# Refining an antibody Fv against Pyrococcus abyssi QueD

The target is the putative 6-carboxy-5,6,7,8-tetrahydropterin synthase (QueD) of Pyrococcus abyssi.

Target sequence: MKRVVSIKRRIYWTKEFDSSHFLELEYESKCRRLHGHTYRVEVEIEGEPNEHGMIFDFNHLSELIKTLDHKVIVSEKWVRYEEGYVLIEKNDKLLKLPRSEVVVIDKPNVTAEYIAEWISERILENAGENVREIRVRVWEDPRSYAEITLTLKPQGS

Starting Fv, with heavy (HC) and light (LC) chains each numbered sequentially: VH: QVQLVESGGGVVQPGRSLRLSCTASGFTFSSYRMHWVRQAPAKGLEWVATISYDGSNKQYADSVKGRFTFSRDNSQDTLYLQLNSLRPEDTAVYYCAKVHYSGEWYFDYWGQGTMVTVSS VL: AIRMTQSPSSFSASTGDRVTITCRASQGISSYVAWYQQKSGKAPKFLIYKASTLQSGVPSRFSGSGSGTDFTLTINSLQSEDFATYYCQQYYSYPLTFGQGTRVEIT

Co-folded model of the target and the binder:
């Protein structure tokens, strides 16, 4: 113990999910069309064990990602709601889908960056004061990812 | 502490206009969809309108569509509801309400309300 | 629009009583129901979401149940501060709609 300067504790978790989306872009791009990815999410959380000996409950991460799986992810900007349906109007598309098949996010676009940010916010909403850092990576394919890191203020600062 | 404070209510004649405001504090206002809900005297709650986090997407109850306009100013953490062509049935306390989580459609915080009375 | 019908519209009760309020939707709405408490002259207070999940800080004597079309709010041991009007709200689809309210009065 006397030779140890500090202890840093971190957990890692990963899962894949399948979703469809499209991007709002000012220029022509295939990404403006509805299309799918097998996303991979990597989550790292740094902190101290809570009263149950966990930094963060992995079951919460699993349940969160399950809500995205096999869904169409859209921006709140593009939607209207009718009778248990989500109406999506953007990029010359008009889609009417059951509410249960759509995830509406409060981001201006559905890029990997914004998906990662949205996921990080959902994790933060369930993080105790024992959590110091949340890092989320979202891979759209095997070669590229977007990363969001939330650094949390210490208690009393 | 989340706070929502409505203002701009009053007594007006049918056919006139009012502008309601709601100021917000204690949360990241620009990240949340916001709503107006009204309650006629001694009656239940009626949803009126919703606005997306950036103001770009809006929906209205059929009873007010075409007459009411919802907007927001995220630099001042303020909502506005323009009430045009007011009718006696628009008489109510008007509440602004915050959604609980992003992407949810129920309300964890409500303002105290502002009273609108439409009578001749 | 989805109609939410509450029953009863009012009743009298004493402290310590078990109170049950029902809410019926005109169509299936899964578990997309929230419950609110409103005291005279005040704004609604949020109690329950997803039919059965209590908001943080709500006393454990409150509980919610149901799925599909039939939903229930239960107060297991009524306290003096629980005399109020209670509303259910569906959030399955727009327009968002509320039950007409159930007034719980002191005997």
């Amino acid at each position: 113990m006397k030779r140890v300067v500090s202890i840093k504790r971190r957990i890692y978790w990963t899962k894949e999910f399948d979703s469809s989306h499209f991007l709002e872009l000012e220029y022509e791009s295939k990404c403006r069309r509805l299309h799918g990815h097998t996303y991979r999410v990597e989550v790292e959380i740094e902190g101290e064990p809570n009263e149950h000996g966990m930094i963060f409950d992995f079951n919460h991460l699993s349940e969160l990602i399950k809500t995205l799986d096999h869904k169409v992810i859209v921006s709140e900007k593009w939607v209207r709601y009718e009778e248990g349906y989500v109406l999506i109007e953007k990029n010359d598309k008009l889609l009417k889908l059951p509410r249960s098949e759509v995830v509406v996010i409060d981001k201006p676009n559905v890029t990997a960056e914004y998906i990662a940010e949205w996921i990080s916010e959902r994790i933060l909403e369930n993080a105790g004061e024992n959590v110091r850092e949340i890092r989320v990576r979202v891979w759209e394919d095997p070669r590229s990812y977007a990363e969001i890191t939330l650094t949390l203020k210490p208690q009393g600062s | 502490q989340v706070q929502l404070v409505e203002s701009g209510g009053g007594v007006v004649q049918p056919g006139r206009s009012l502008r309601l405001s709601c100021t917000a504090s204690g949360f990241t206002f620009s990240s949340y969809r916001m709503h107006w809900v009204r309650q006629a005297p001694a009656k239940g709650l009626e949803w009126v309108a919703t606005i997306s986090y950036d103001g770009s997407n809006k929906q209205y109850a059929d009873s007010v569509k075409g007459r009411f306009t919802f907007s927001r100013d995220n630099s001042q953490d303020t909502l506005y509801l323009q009430l045009n062509s007011l009718r006696p049935e628009d008489t109510a306390v008007y509440y602004c309400a915050k959604v609980h989580y992003s992407g949810e459609w129920y309300f964890d915080y409500w303002g105290q309300g502002t009273m609108v009375t439409v009578s001749s | 629009a989805i109609r939410m019908t509450q029953s009863p519209s009012s009743f009298s009760a004493s402290t310590g009583d078990r109170v049950t309020i029902t809410c019926r939707a005109s169509q299936g709405i899964s578990s997309y129901v929230a419950w609110y408490q409103q005291k005279s002259g005040k704004a609604p207070k949020f109690l329950i979401y997803k039919a059965s999940t209590l908001q943080s800080g709500v006393p454990s004597r409150f509980s919610g149940s149901g799925s599909g079309t039939d939903f229930t709010l239960t107060i297991n041991s009524l306290q003096s501060e629980d005399f109020a009007t209670y509303y259910c709200q569906q959030y399955y689809s727009y327009p968002l709609t509320f039950g007409q309210g159930t007034r719980v009065e002191i005997t």

Every structure and outcome here is a computed prediction, not a laboratory measurement.

## 1. HC W105Y and LC S93H

The first candidate shrinks an aromatic side chain in CDR-H3 and adds an imidazole to CDR-L3. The starting design cannot be placed reliably on the target, so neither old residue has assignable contacts.

The two designs fare equally poorly, and the start remains the incumbent, the design on which the next candidate is built. Placement is still too uncertain for a chemical explanation.

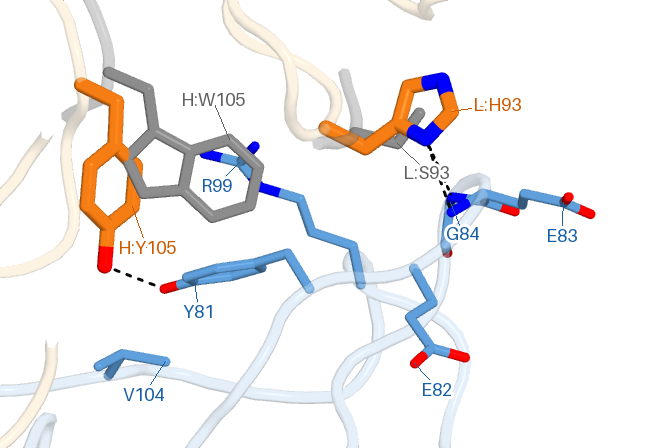
LC S93H and HC W105Y, with old side chains gray, new ones orange, and target residues including Tyr81, Glu83 and Arg99 blue. Here and below, any dashes link polar atoms that lie close in one sampled model; only those that persist from model to model count as bonds in the text.

## 2. HC K58T and H100Y

Threonine replaces HC Lys58 in CDR-H2, and tyrosine replaces HC His100 in CDR-H3. Again, the old contacts are unknown.

This is a better predicted binder, and both substitutions carry forward. HC Tyr100 grazes target Glu125 and Asn126, while HC Thr58 has no consistent partner. The larger ring may help seat the loop, but such light contacts explain little.

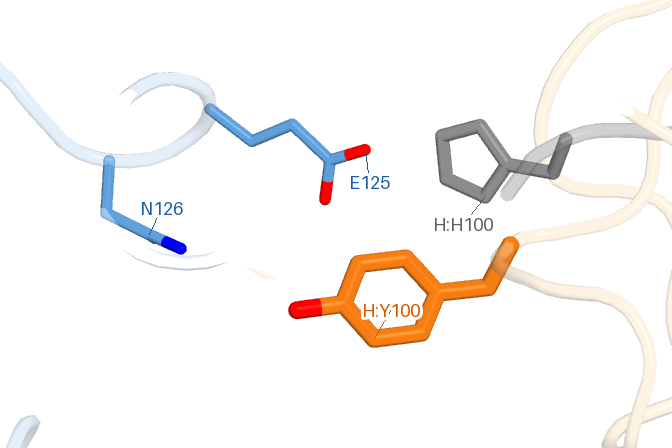
HC H100Y beside target Glu125 and Asn126.

## 3. HC S31N and T58K

HC Ser31 in CDR-H1, which brushes target Asp106, Lys107 and Glu121, becomes asparagine. HC Thr58, with no lasting contact, returns to lysine.

The candidate is far superior by the score and becomes the incumbent. HC Asn31 hydrogen-bonds to target Lys107 and Glu121 and packs against the latter, while HC Lys58 stays unengaged. HC Tyr32 gains contacts with target Glu121 and Arg122, and HC Asp54 forms a salt bridge with target Lys77, although some contacts elsewhere disappear. The interface seems to resettle, and neither substitution can take sole credit.

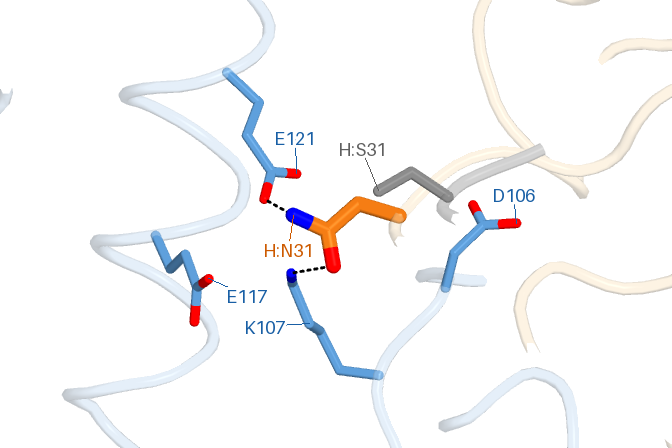
HC S31N among target Asp106, Lys107, Glu117 and Glu121.

## 4. HC N31S and Y106F

HC Asn31, bonded to target Lys107 and Glu121, reverts to serine. HC Tyr106 in CDR-H3, which has no regular target partner, loses its hydroxyl.

Predicted binding improves, so both changes are kept. HC Ser31 preserves the hydrogen bonds without the packing, suggesting that a small polar side chain suffices. HC Phe106 finds no partner, and HC Tyr101 loses its packing against target Val104. The contacts do not account for the gain.

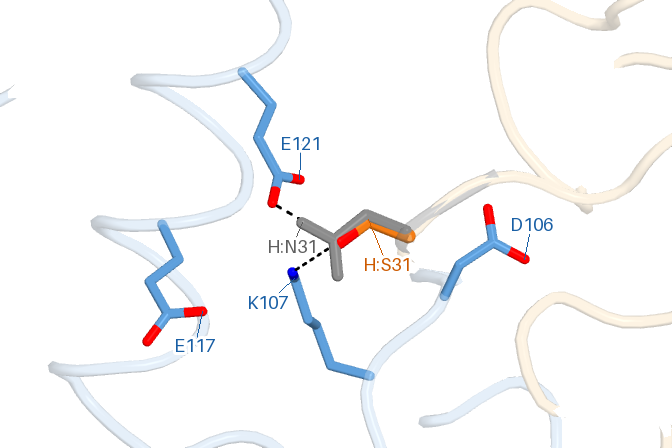
HC N31S with target Asp106, Lys107, Glu117 and Glu121.

## 5. HC F106A

Alanine removes the ring of HC Phe106, which makes no persistent target contact.

The result is about level by the score, and the incumbent stays. HC Ala106 is equally unengaged, so a ring appears dispensable here.

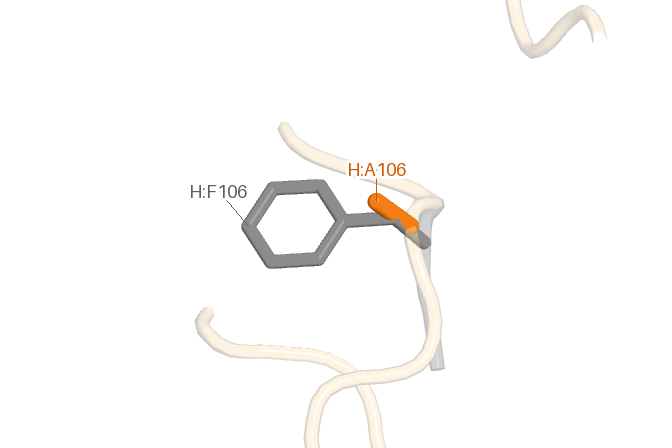
HC F106A, with no target residue near enough to draw.

## 6. HC G103Q

HC Gly103 in CDR-H3 hydrogen-bonds to target Arg99 through its backbone. Glutamine adds a long polar side chain.

Predicted binding is essentially unchanged, and glycine is retained. HC Gln103 keeps that bond, packs against target Tyr81, Arg99 and Val104, and bonds to the backbone of target Val102. HC Glu104 also pairs with target Arg99. However, HC Tyr101 loses target Val103 and LC Tyr92 loses target Gly84, so gains and losses may cancel.

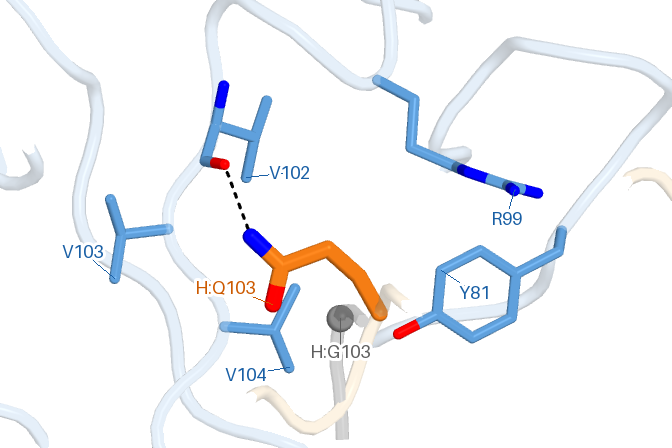
HC G103Q near target Tyr81, Arg99, Val102 and Val104.

## 7. HC F106H

HC Phe106, still without a stable target contact, becomes the smaller, more polar histidine.

This single substitution gives a better predicted binder and a new incumbent. HC His106 does not engage the target either, but HC Tyr100 now packs against target Leu64. The benefit is probably indirect, perhaps through the shape of CDR-H3.

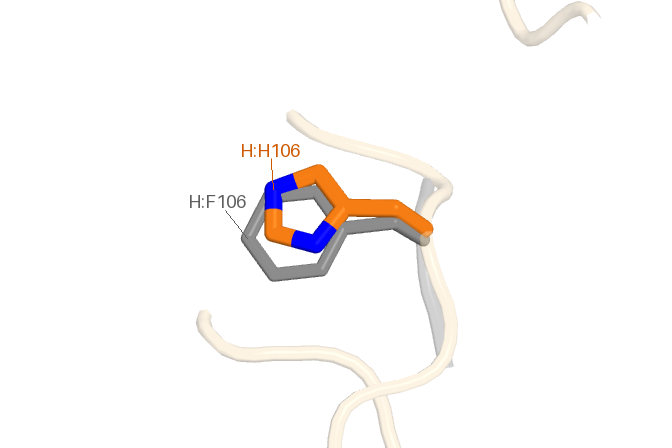
HC F106H, with no target residue within drawing range.

## 8. HC S52N and H106Y

Asparagine replaces HC Ser52 in CDR-H2, which only skims target Glu76. The unengaged HC His106 returns to tyrosine.

The score hardly separates this candidate from the incumbent, which stays. HC Asn52 hydrogen-bonds to target Glu76, and HC Tyr106 has no steady partner. An exposed hydrogen bond may add little because it replaces bonds to water, or the substitutions may offset each other.

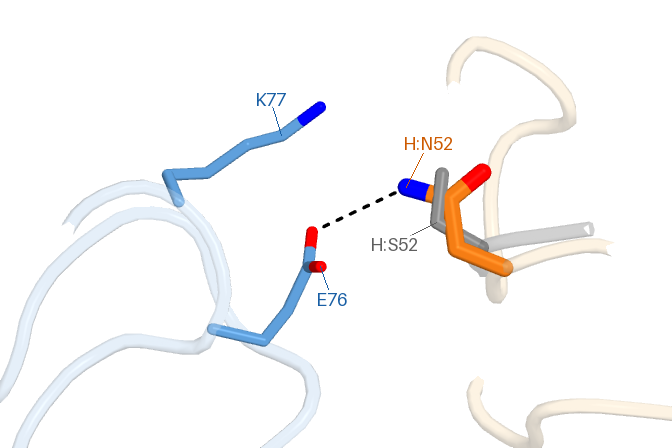
HC S52N beside target Glu76 and Lys77.

## 9. HC F27N and T28R, LC Y91Q and Y92N

In CDR-H1, HC Phe27 brushes target Leu124 and Glu125, and HC Thr28 rests against target Glu121. In CDR-L3, the backbones of LC Tyr91 and Tyr92 bond to target Arg99, and LC Tyr92 also contacts target Glu83 and Gly84. The rings become amides and the threonine becomes arginine.

The candidate is a poorer predicted binder and is dropped. HC Asn27 packs against target Leu124 and Glu125. HC Arg28 forms salt bridges with target Glu117 and Glu121 but approaches the positive target Lys107, which loses its bond to HC Ser31. Both LC backbone bonds survive, yet LC Asn92 lets go of target Glu83 and Gly84. Charge repulsion and lost aromatic packing are plausible costs, though neither is isolated.

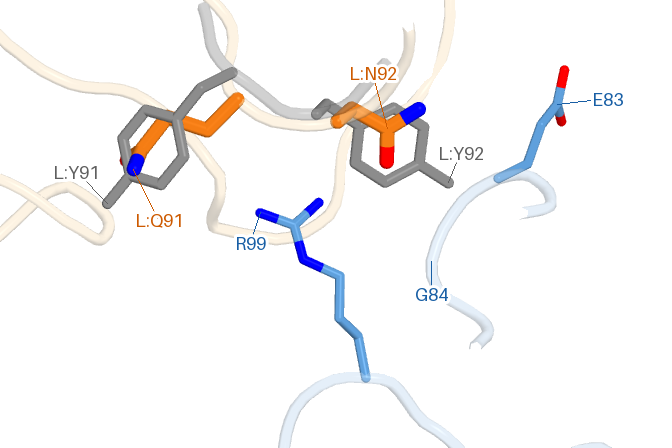
LC Y91Q and Y92N with target Glu83, Gly84 and Arg99.

## 10. HC W105S and H106Y

HC Trp105, which lies against target Tyr81 and Arg99, shrinks to serine. Its unengaged neighbour HC His106 becomes tyrosine.

By the score this candidate is far inferior, and it is discarded. The Fv no longer has a reliable placement. Since HC H106Y was tolerated in candidate 8, losing the indole is the likelier cause: its broad face suits both an aromatic ring and arginine's flat, charged group.

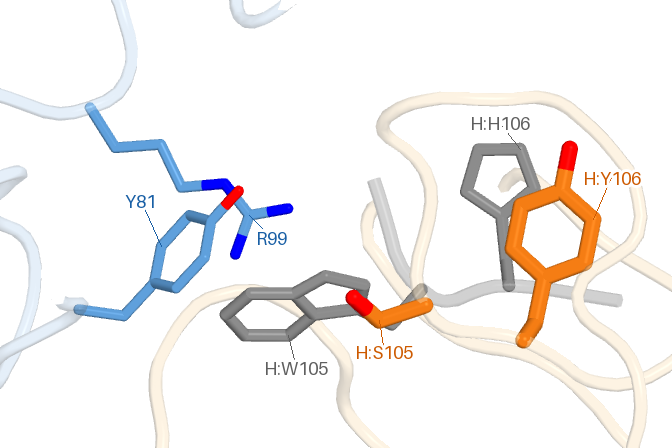
HC W105S and H106Y near target Tyr81 and Arg99.

## 11. HC N57K, Y100W, G103N and H106Y, LC S31D

HC Tyr100 packs against target Leu64, Arg122 and Glu125, and its backbone bonds to that arginine. HC Gly103 has its backbone bond to target Arg99. HC Asn57 in CDR-H2, HC His106 and LC Ser31 in CDR-L1 lack consistent contacts.

Slightly superior by the score, the candidate takes over with all its substitutions. HC Lys57 forms a salt bridge with target Glu76 and bonds to the backbones of target Glu76 and Val79. HC Trp100 spreads across target Leu64, Thr67, Trp118 and Arg122. HC Asn103 packs against target Tyr81 and Val104 and bonds to the backbone of target Val102. Both CDR-H3 residues keep their backbone bonds, while HC Tyr106 and LC Asp31 remain unengaged.

Charge pairing and fuller packing plausibly help. Lost hydrogen bonds, including that from HC Ser56 to target Lys77, may limit the gain.

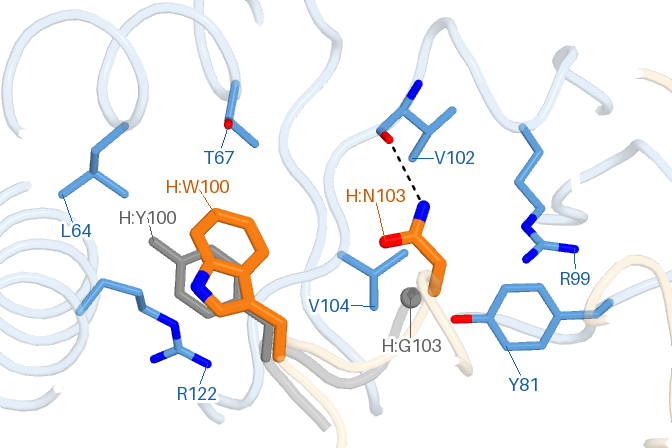
HC Y100W and G103N among target residues including Leu64, Thr67, Tyr81, Arg99 and Arg122.

## 12. HC V99I, LC Q27K and D31N

LC Gln27 in CDR-L1 lightly touches target Glu83. Neither HC Val99 in CDR-H3 nor LC Asp31 has a regular partner.

Predicted binding stays about the same, so nothing carries forward. LC Lys27 forms a salt bridge with target Glu83, and the other new residues stay unengaged. HC Trp100 gains a bond to target Glu125 but loses its packing against target Trp118, a trade that may leave little net benefit.

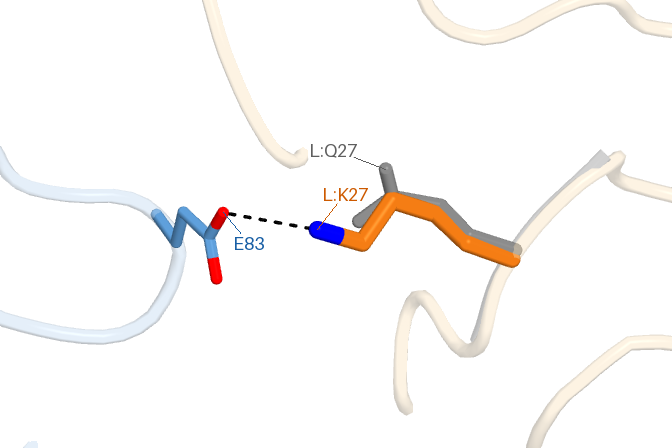
LC Q27K beside target Glu83.

## 13. HC T28V and K65E

HC Thr28, packed against target Glu121, swaps its hydroxyl for a methyl. HC Lys65, a framework residue without steady target contact, reverses charge.

The outcome is a near tie, and the incumbent holds. HC Val28 keeps the packing, and HC Glu65 finds no partner. Shape may matter more than the hydroxyl at HC position 28.

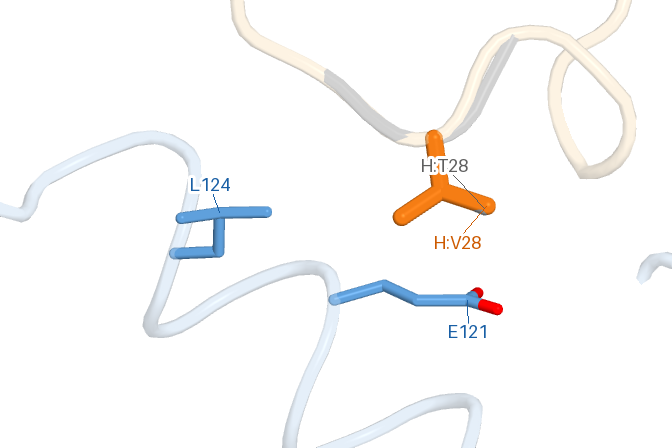
HC T28V near target Glu121 and Leu124.

## 14. HC T28V and S30R

Valine again replaces HC Thr28 against target Glu121, now with arginine at the unengaged HC Ser30 in CDR-H1.

This is a comparable predicted binder and is not adopted. HC Val28 packs as before, and HC Arg30 forms a salt bridge with target Glu117. The cost of ordering and dehydrating a flexible arginine may absorb the benefit.

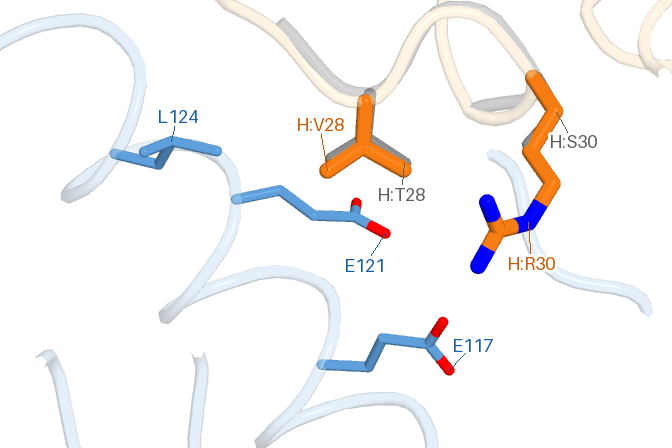
HC T28V and S30R with target Glu117, Glu121 and Leu124.

## 15. HC T28V, LC Q27K and D31N

This combination alters HC Thr28 against target Glu121, LC Gln27 at the edge of target Glu83, and the unengaged LC Asp31.

The score barely moves, leaving the incumbent in place. HC Val28 retains the packing, and LC Lys27 again pairs with target Glu83. That salt bridge seems to offer little, perhaps because water competes for both charges.

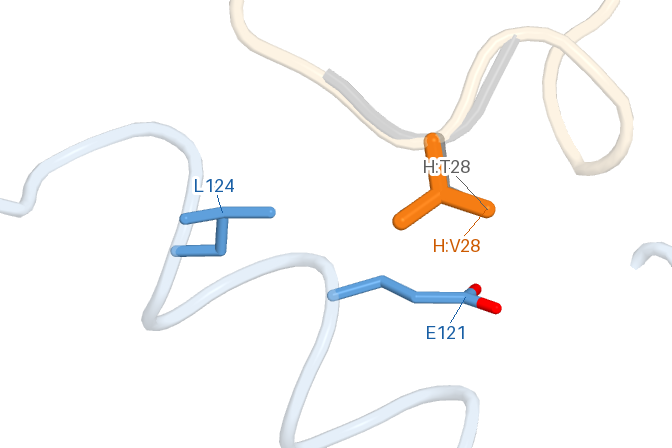
HC T28V alongside target Glu121 and Leu124.

## 16. HC T28V and G55A, LC D31N

HC Thr28, against target Glu121, changes together with HC Gly55 in CDR-H2 and LC Asp31, neither of which has a lasting contact.

Candidate and incumbent are roughly even in predicted binding, and the incumbent stays. HC Val28 keeps its packing, while HC Ala55 and LC Asn31 remain unengaged. These modest changes probably leave the central interface intact.

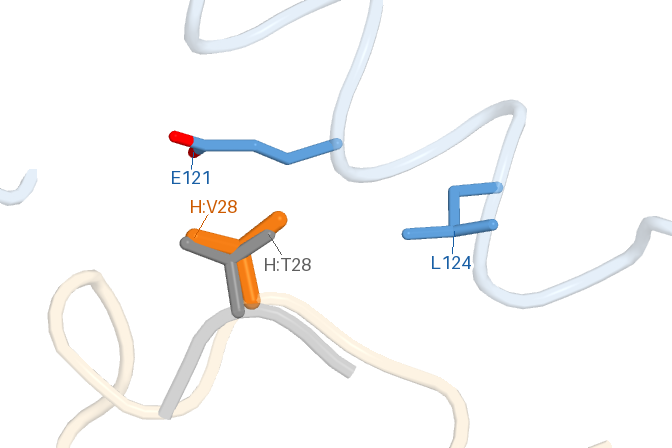
HC T28V with target Glu121 and Leu124.

## What the predictions favor

The best design overall is candidate 11, a far better predicted binder than the start. Its net substitutions are HC N57K, H100W and G103N, and LC S31D.

Final sequence: VH: QVQLVESGGGVVQPGRSLRLSCTASGFTFSSYRMHWVRQAPAKGLEWVATISYDGSKKQYADSVKGRFTFSRDNSQDTLYLQLNSLRPEDTAVYYCAKVWYSNEWYFDYWGQGTMVTVSS VL: AIRMTQSPSSFSASTGDRVTITCRASQGISDYVAWYQQKSGKAPKFLIYKASTLQSGVPSRFSGSGSGTDFTLTINSLQSEDFATYYCQQYYSYPLTFGQGTRVEIT

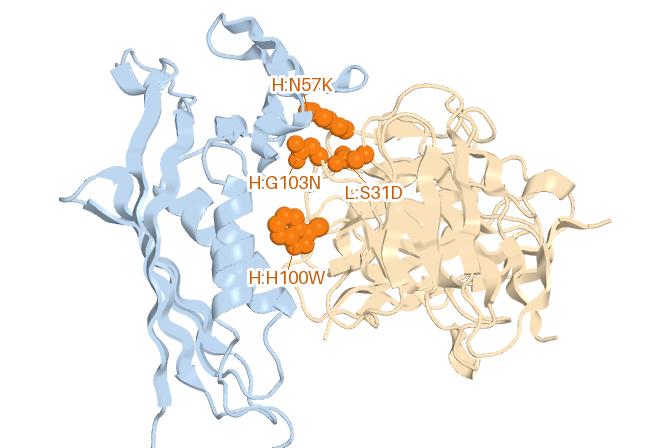
The final complex, with the target pale blue, the binder pale orange, and side chains that differ from the start as orange spheres.

The predictions favor an interface centered on an aromatic CDR-H3. HC Trp105 covers target Tyr81 and Arg99, while a large ring at HC position 100, assisted by HC Tyr101, covers the helical surface around target Leu64, Thr67, Trp118 and Arg122. Backbone groups of HC Asn103, LC Tyr91 and LC Tyr92 hold target Arg99. HC position 103 accepts glycine or an amide side chain.

Around this center, the favored design has a small hydrogen-bonding residue at HC position 31 for target Lys107 and Glu121, and a compact branched one at HC position 28. HC Arg33 and Lys57 supply positive charge for target Glu76, as HC Lys98 does for target Glu125. HC position 106 tolerates varied side chains and seems to act only indirectly.

The predictions argue against shrinking HC Trp105 and, less clearly, against removing the CDR-L3 tyrosine rings or placing positive charge beside target Lys107. They give little reason to chase extra salt bridges to target Glu83 or Glu117, which form without improving predicted binding.